Reading an antibody interface on a Meloidogyne CID domain-containing protein

The starting design is an antibody Fv whose loops rest on helices of the target, a CID domain-containing protein from Meloidogyne, and on a loop between them. Every structure here is a computed model, and every binding outcome is a prediction drawn from such models.

Target: MVSASEAAEEYRAVLSDLSRNDKTQINLLTILAEDYASYSSEIVGVIEETLYKCSVPLKIVMLYVIDSIVKNVQITGGYRELFAKKIVDMIVHVFKEVDIS

Starting design: VH: EVQLQESGPSLVKPSQTLSLTCSVTGDSVARFLLSWIRKFPGNKLEYMGYILTRGSTFYHPSLKSRISITRDTSKNQHYLQLSSVTTEDTATYYCANYFLTYWGEGTLVTVSA VL: DIVLTQSPATLSVTPGDSVSLSCRASQSIDDYLHWYQQKSHESPRLLIKYASELMSGIPSRFSGSGSGTDFTLSINSVETEDFGMYFCQQRYDEIFTFGGGTKLEIK

Co-folded model of the target and the binder:
């Protein structure tokens, strides 16, 4: 069985290969989030950490990842509720960083 | 630093099941998400499919009725099974990570009576 | 399926020559085209992702261009270690496909 830390490690590794709004990679990340719905808090943490630390172009792409998960993983994991707590701060961060660049 | 190694029989008779193992050492990414690819005589490459950690799979539609990709996380191994093989399944079989940045050495499987 | 057509099938050159390899897609795939090299007795190696992004560790004599349906891999001043097979691959849709390959060989 996969532990919470292994799930987070896998998600981070798959996410690290995302460099643009690639529909196939975002779909894979969404499927993986659904597969790991029992670790949704850890998955949201990986996404949050990556969004704040990644390059400016990638920050907008991270919002697309969040959107895909919220729209497509509606029954399991509670992703909508988990992201709802954080999404305003994330959006503000992204737009501030894009304005500077 | 990531190593992927395919293993299994090099000769399989028609109508039998081709079975291969991919063993993973090193980096964690390849332990979790592996793909299988094959290269036919004449240098044609075919992406066969992948498996995620929780067992979700994708299979190329042309292989869907005959292919099974499974894994054993405790052994860091992934398995390919291809049933009802014919001589047209003769190829070099590779395992690779999902993003195809790390490939195994490949193993030639010949399907012959 | 998205079909990728590579040309020429074989390209015979002398070391020092500069060459271009073509990959054409059956529909627009934006820039979701990747190039691989496979030398004899080796596994494929990713050279270029997204048509033009050179992978770390790949010599600068390699470059890629194109978008939509027509893509080119260029090698400036071919070296002896460059001979082998070159494949394009698309990841625009979930059914990943490869081109038929171009064999780069010594004249």
């Amino acid at each position: 069985m996969v532990s919470a830390s292994e799930a987070a490690e896998e998600y981070r590794a798959v996410l690290s290969d995302l460099s643009r709004n690639d529909k196939t990679q975002i779909n894979l990340l969404t499927i993986l989030a659904e597969d790991y719905a029992s670790y949704s808090s850890e998955i949201v943490g990986v996404i949050e950490e990556t969004l704040y630390k990644c390059s400016v172009p990638l920050k907008i792409v991270m919002l697309y990842v969040i959107d895909s998960i919220v729209k497509n993983v509606q029954i399991t994991g509670g992703y909508r509720e988990l992201f709802a707590k954080k999404i305003v701060d994330m959006i503000v961060h992204v737009f501030k960083e894009v304005d500077i660049s | 630093e990531v190593q992927l190694q395919e293993s299994g029989p090099s000769l399989v008779k028609p109508s039998q099941t081709l079975s291969l193992t991919c063993s993973v050492t090193g980096d964690s990414v390849a332990r979790f998400l592996l793909s299988w690819i094959r290269k036919f005589p004449g240098n044609k490459l075919e992406y066969m499919g992948y498996i995620l950690t929780r067992g979700s799979t994708f299979y190329h539609p042309s292989l869907k009725s005959r292919i099974s990709i499974t894994r054993d996380t405790s052994k860091n191994q992934h398995y390919l099974q291809l049933s009802s093989v014919t001589t047209e399944d003769t190829a070099t079989y590779y395992c690779a990570n999902y993003f195809l940045t790390y490939w195994g050495e490949g193993t030639l499987v010949t399907v012959s009576a | 399926d998205i079909v990728l057509t590579q040309s020429p099938a074989t390209l015979s050159v002398t070391p020092g020559d500069s060459v271009s390899l073509s990959c054409r897609a059956s529909q627009s795939i934006d820039d979701y085209l990747h190039w691989y090299q496979q030398k004899s007795h080796e596994s494929p190696r990713l050279l270029i992702k997204y048509a033009s992004e050179l992978m770390s560790g790949i010599p600068s004599r390699f470059s890629g261009s194109g978008s939509g349906t027509d893509f080119t891999l260029s090698i400036n001043s071919v070296e002896t270690e460059d001979f082998g097979m070159y494949f394009c691959q698309q990841r625009y849709d979930e059914i990943f496909t490869f081109g038929g390959g171009t064999k780069l060989e010594i004249k």

Numbering runs sequentially along each chain. Antibody residues are marked heavy or light, and all others belong to the target. The heavy chain covers hydrophobic Val14, Leu28 and Ile31 and hydrogen-bonds to Glu10 and Asp35. The light chain meets the stretch from Arg20 to Gln25, with two salt bridges to Arg20. Each variant is compared with the template, the best design so far.

Heavy Leu52 packs against Leu28 and Ile31. How does heavy Leu52→Thr fare? About equally, by prediction, so the template stays. Threonine rests on Leu32 and hydrogen-bonds to Asp35, which may repay the lost hydrophobic contact.

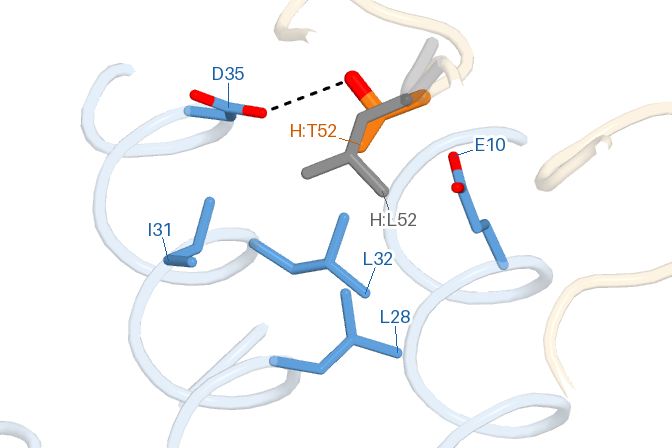
Heavy Leu52→Thr near Leu28, Ile31, Leu32 and Asp35, with the old side chain gray, the new one orange and target residues blue. In every panel, a dashed line is a polar contact in that particular model; some don't hold up in repeat predictions, and the text doesn't count them.

Light Arg91 hydrogen-bonds to Thr24 through its backbone. Suppose we claim that light Arg91→Ser impairs recognition. Is that true? No, predicted recognition improves greatly, and this becomes the template. Serine keeps the backbone bond, while heavy Thr53 switches from Glu10 to Asp35 and heavy Arg54 leaves Asp35. The contacts do not clearly explain the gain, though shedding a bulky charged side chain may help the loops settle.

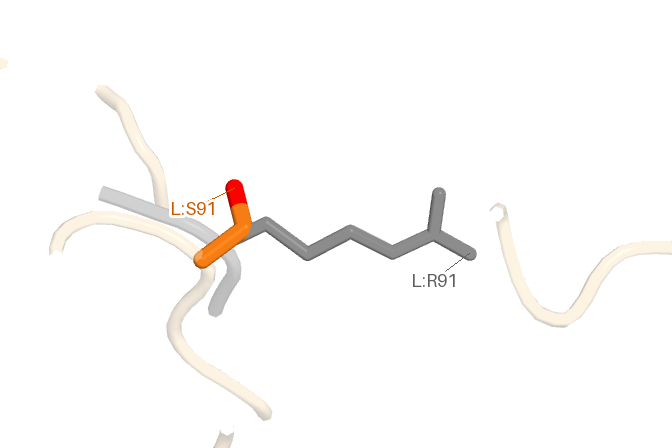
Light Arg91→Ser, with no target residue near enough to be drawn.

Heavy Arg54 now only grazes Met1. Does heavy Arg54→Met gain affinity? No, predicted affinity falls. Methionine lies against Val2, Asp35 and Tyr36, but heavy Thr53 loses its bond to Asp35 and returns to Glu10. Added packing apparently does not pay in this setting.

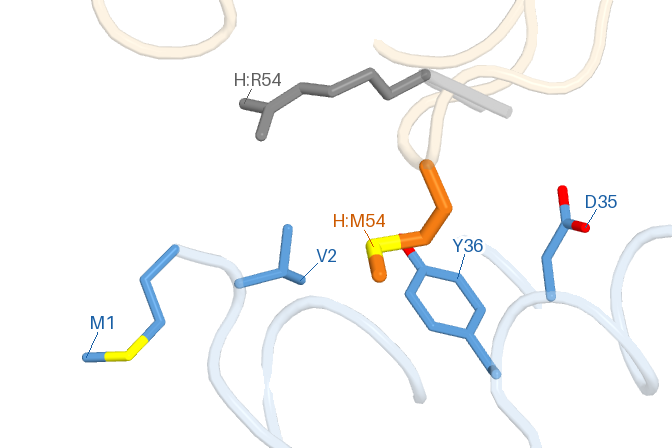
Heavy Arg54→Met beside Met1, Val2, Asp35 and Tyr36.

Heavy Val29 touches Ala13, heavy Phe32 covers Glu9, Glu10 and Ala13, heavy Arg54 grazes Met1, and heavy Tyr98 meets Leu28. Do heavy Val29→Ile, Phe32→Ile, Arg54→His and Tyr98→Phe together damage the interface? Yes, binding is expected to suffer badly. Heavy Ile29 adds Val14, heavy His54 engages Asp35 and Tyr36, and heavy Phe98 keeps Leu28, but heavy Ile32 holds only Glu10. The lost aromatic cover may matter, though no single mutation can be blamed.

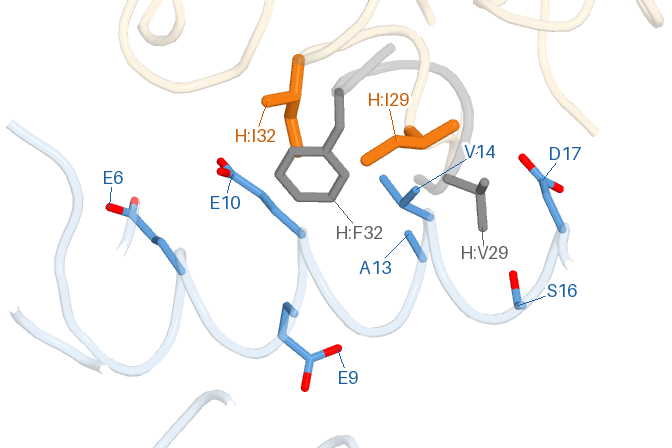
Heavy Phe32→Ile and Val29→Ile near Glu9, Glu10, Ala13 and Val14.

Heavy Leu52 sits on Leu28, Ile31 and Leu32, with heavy Arg54 near Met1. Light Tyr32 contacts Asp22 and Lys23, and light Tyr50 contacts Arg20 and Asp22. What is the verdict on heavy Leu52→Phe and Arg54→Asn with light Tyr32→Glu and Tyr50→Gly? Very unfavourable, with far weaker predicted binding. The model finds no reliable placement, so new contacts cannot be read. Removing both tyrosines and putting an acid near Asp22 are plausible costs.

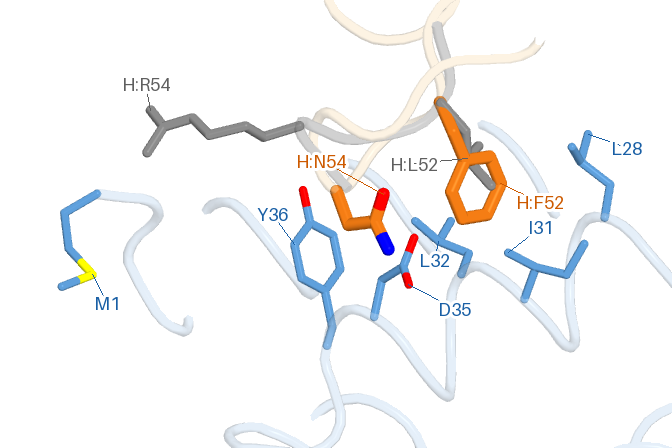
Heavy Leu52→Phe and Arg54→Asn, laid onto the template's pose near Met1, Leu28, Leu32 and Asp35.

Light Ile95 makes no lasting contact with the target. True or false: light Ile95→Val weakens binding? False, predicted binding barely shifts, and the template stays. Valine makes no lasting contact either, so the missing methyl group probably matters little.

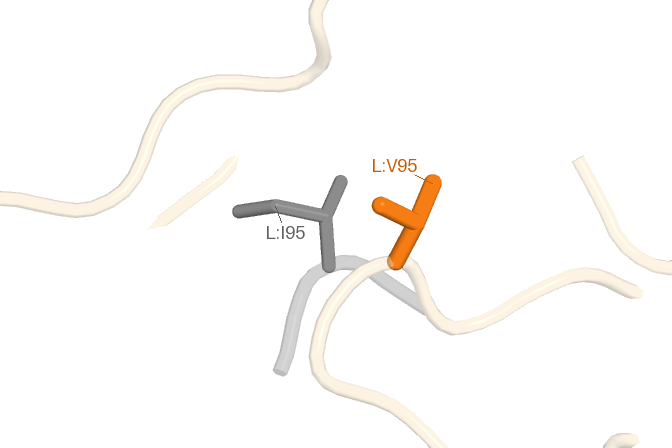
Light Ile95→Val, with no target residue within drawing range.

Light Tyr32 packs against Asp22 and Lys23 and hydrogen-bonds to the Lys23 backbone. How does light Tyr32→Ile compare with the template? It is predicted to fare far worse. Isoleucine keeps only Asp22, and heavy Val29 and Phe32 lose Ala13. Without the ring and hydroxyl, this pose seems to lose an anchor.

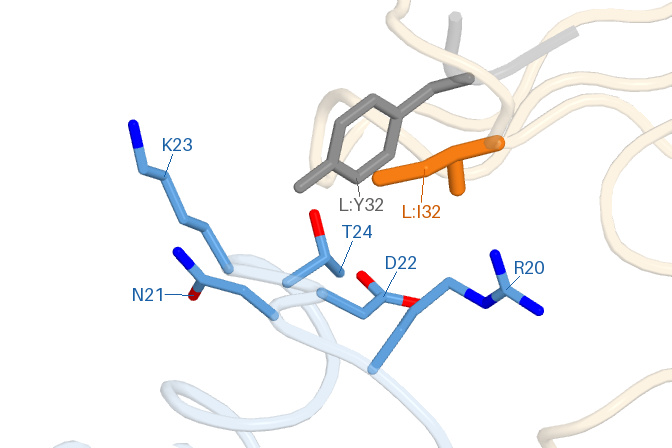
Light Tyr32→Ile beside Asp22 and Lys23.

Now take heavy Val29→Pro, Leu52→Thr and Arg54→Met with light Tyr32→Ile. The old residues touch, in turn, Ala13, the patch around Leu28, Met1 faintly, and Asp22 with Lys23. Would this set impair recognition? No, predicted recognition improves, and all four mutations enter the template. The pose shifts. Heavy Pro29 meets Glu9 and Ala13, heavy Thr52 touches Leu32 and bonds to Asp35, heavy Met54 covers Val2, Asp35 and Tyr36, and light Ile32 rests on Asp22.

Singly, two of these mutations hurt and one is neutral, so the new pose may suit them better. Proline is never tested alone and cannot be given the credit.

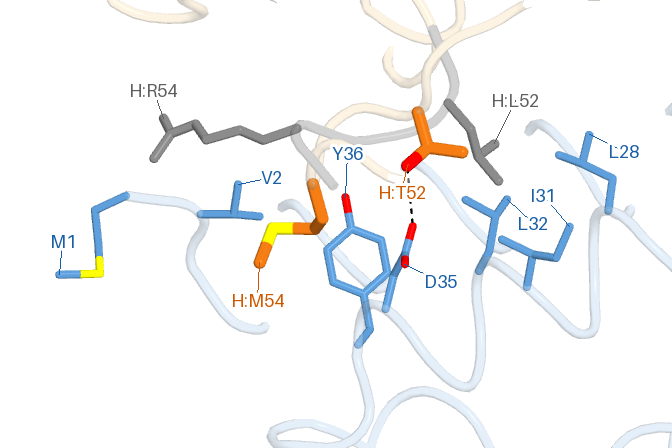
Heavy Leu52→Thr and Arg54→Met near Val2, Leu32, Asp35 and Tyr36.

Heavy Phe99 spans Val14, Asp17 and Gln25. Is heavy Phe99→Ile a gain in affinity? No, it lowers predicted affinity. Isoleucine reaches only Asp17, suggesting that it gives up the ring's coverage and offers the carboxylate nothing in return.

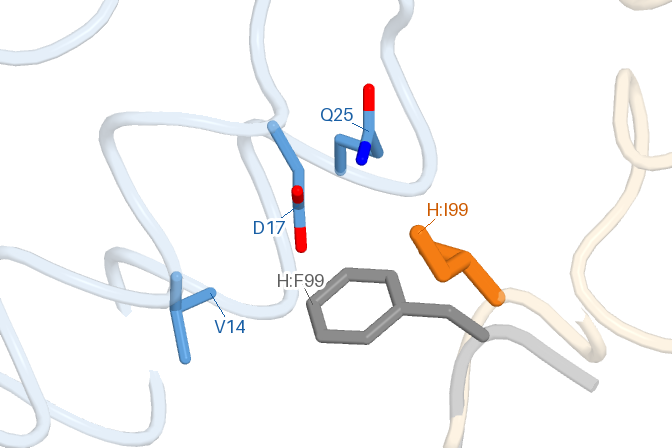
Heavy Phe99→Ile among Val14, Asp17 and Gln25.

Heavy Thr52 touches Leu32 and bonds to Asp35. Does heavy Thr52→Asp harm the interface? Yes, predicted binding suffers severely. The new carboxylate sits close to Asp35, so repulsion likely replaces a hydrogen bond. Heavy Met54 also loses Val2 and Tyr36.

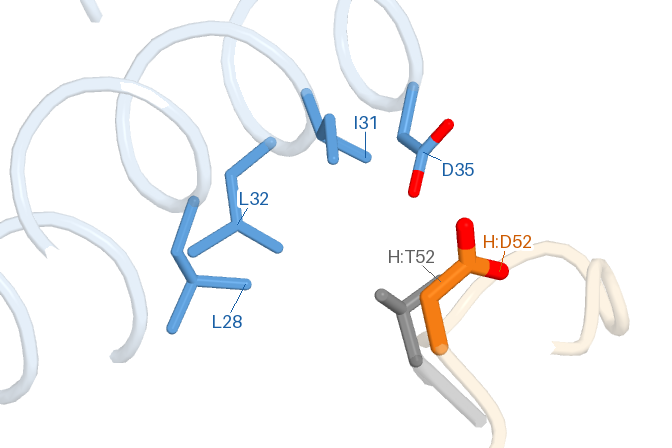
Heavy Thr52→Asp near Leu32 and Asp35.

Heavy Tyr50 skims Leu28 and Ile31, while light Tyr50 packs against Arg20 and bonds to Asp22. Light Tyr92 bonds to Thr24 through its backbone, and light Asp93 brushes that residue. What should we make of heavy Tyr50→Phe with light Tyr50→Gly, Tyr92→Leu and Asp93→Lys? The prediction is much weaker binding. The pose moves, and none of the new residues makes a firm contact. Losing the grip on Arg20, Asp22 and Thr24 is a likely cause, though the shares cannot be separated.

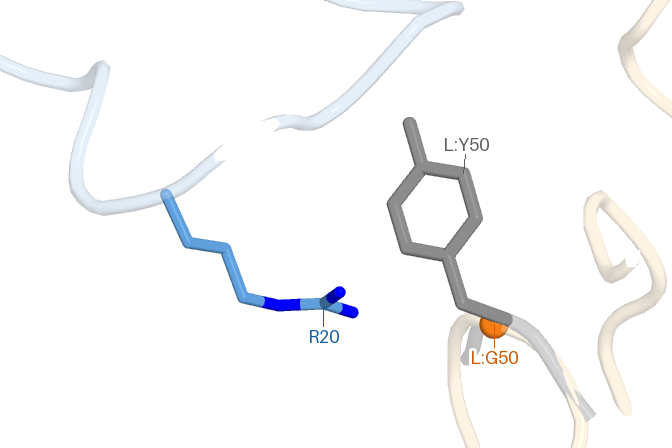
Light Tyr50→Gly near Arg20, with the old binder laid onto the new pose.

Heavy Thr52 and Thr53 bond to Asp35 and Glu10 respectively, light Ile32 touches Asp22, and light Phe96 touches Thr24. True or false: heavy Thr52→Ser and Thr53→Leu with light Ile32→Val and Phe96→Asn make a weaker binder? True, far weaker in the model. Heavy Leu53 packs against Val2 and Glu10 and bonds to the latter through its backbone, but the three smaller residues make faint contacts or none. Their combined retreat probably outweighs that gain.

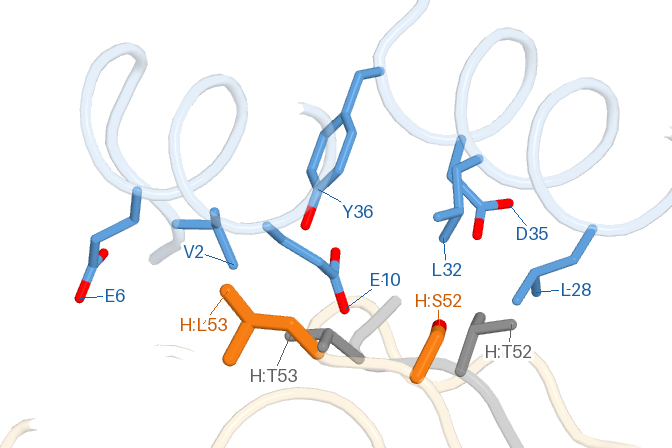
Heavy Thr53→Leu and Thr52→Ser near Val2, Glu10, Leu32 and Asp35.

Light Glu53 forms a salt bridge with Arg20. How does light Glu53→Arg do? Worse, by prediction. Arginine merely brushes Ser19, and light Asp31 stops packing against Arg20. A new bridge from light Lys49 to Asp17 apparently cannot make up for reversing the charge.

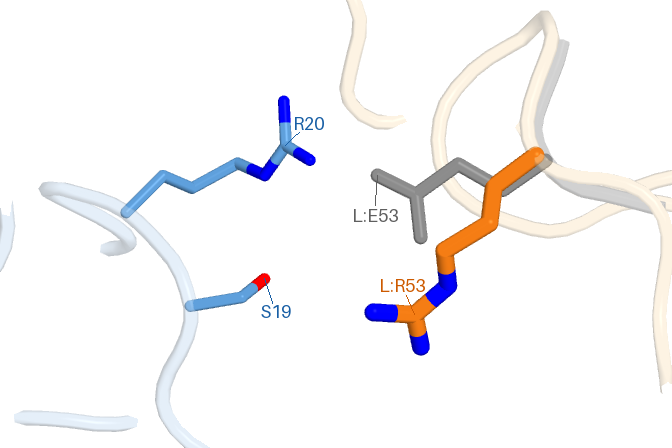
Light Glu53→Arg near Ser19 and Arg20.

Return to heavy Thr52, on Leu32 and Asp35. Is it true that heavy Thr52→His impairs recognition? It is, and the predicted loss is large. Histidine keeps both the Leu32 contact and the Asp35 bond, so its own contacts do not explain this. Its ring may disturb the fit, since heavy Leu33 loses Leu32 and heavy Asp27 comes close to like-charged Glu9.

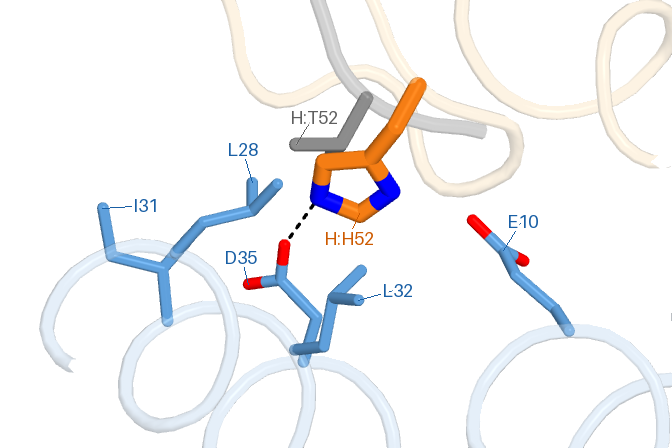
Heavy Thr52→His beside Leu32 and Asp35.

Heavy Ala30 skims Glu10, Ala13 and Val14, and heavy Phe99 spans Val14, Asp17 and Gln25. Light Asp31 pairs with Arg20, and light Asp93 brushes Thr24. Do heavy Ala30→Lys and Phe99→Val with light Asp31→Trp and Asp93→Ser raise affinity? No, predicted affinity drops sharply. Heavy Lys30 and light Ser93 make only faint contacts, heavy Val99 keeps just Asp17, and light Trp31 lies on Arg20 and Asn21 without a salt bridge. The lost charge pair and reduced coverage may both contribute.

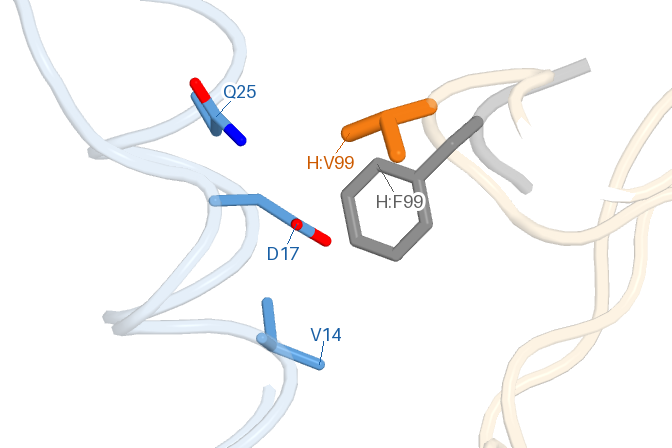
Heavy Phe99→Val near Val14, Asp17 and Gln25.

Consider heavy Phe99 again, across Val14, Asp17 and Gln25. Does heavy Phe99→Asn damage the interface? No, binding is expected to hold about level, and the template stays. Asparagine hydrogen-bonds to Asp17, while heavy Tyr98 picks up Val14. A polar bond, which isoleucine and valine cannot offer, seems able to stand in for the ring.

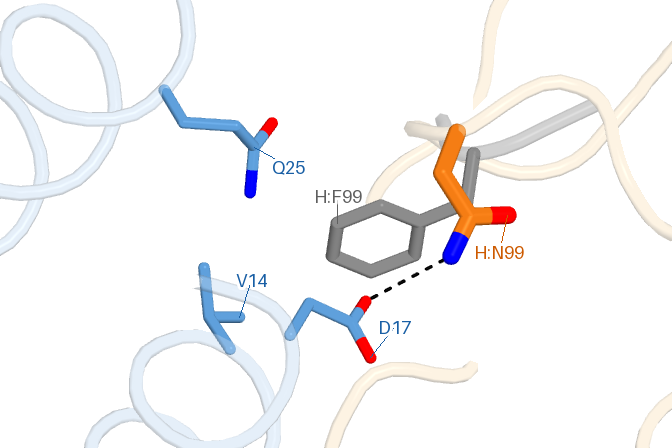
Heavy Phe99→Asn beside Val14, Asp17 and Gln25.

The best design overall carries light Arg91→Ser and Tyr32→Ile with heavy Val29→Pro, Leu52→Thr and Arg54→Met. It is predicted to bind far better than the start, with a confidently modelled interface.

Final design: VH: EVQLQESGPSLVKPSQTLSLTCSVTGDSPARFLLSWIRKFPGNKLEYMGYITTMGSTFYHPSLKSRISITRDTSKNQHYLQLSSVTTEDTATYYCANYFLTYWGEGTLVTVSA VL: DIVLTQSPATLSVTPGDSVSLSCRASQSIDDILHWYQQKSHESPRLLIKYASELMSGIPSRFSGSGSGTDFTLSINSVETEDFGMYFCQQSYDEIFTFGGGTKLEIK

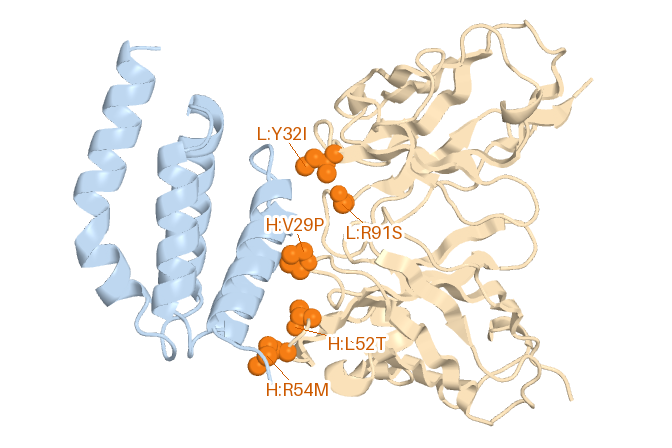
The final complex, with the target pale blue, the binder pale orange and side chains that differ from the start as orange spheres.

So what does this target want? Along the helices, the predictions favor neutral hydrogen-bonding residues at heavy 52, 53 and 56, facing Asp35 and Glu10. Hydrophobic packing surrounds them, with heavy Pro29 on Ala13, heavy Leu33 on Leu32, heavy Met54 on Val2 and Tyr36, and heavy Tyr98 on Leu28. Heavy 99 does best with a broad ring or a hydrogen-bond donor for Asp17.

On the light chain, the predictions favor acids at 31 and 53 around Arg20, tyrosine at 50 for Asp22, and a small serine at 91 near Thr24, which light Tyr92 and Phe96 also hold. They disfavor aspartate or histidine at heavy 52, a branched aliphatic residue at heavy 99, and a positive charge at light 53. Heavy Met54 and light Ile32 are favored only within their combination, so neither should be borrowed on its own.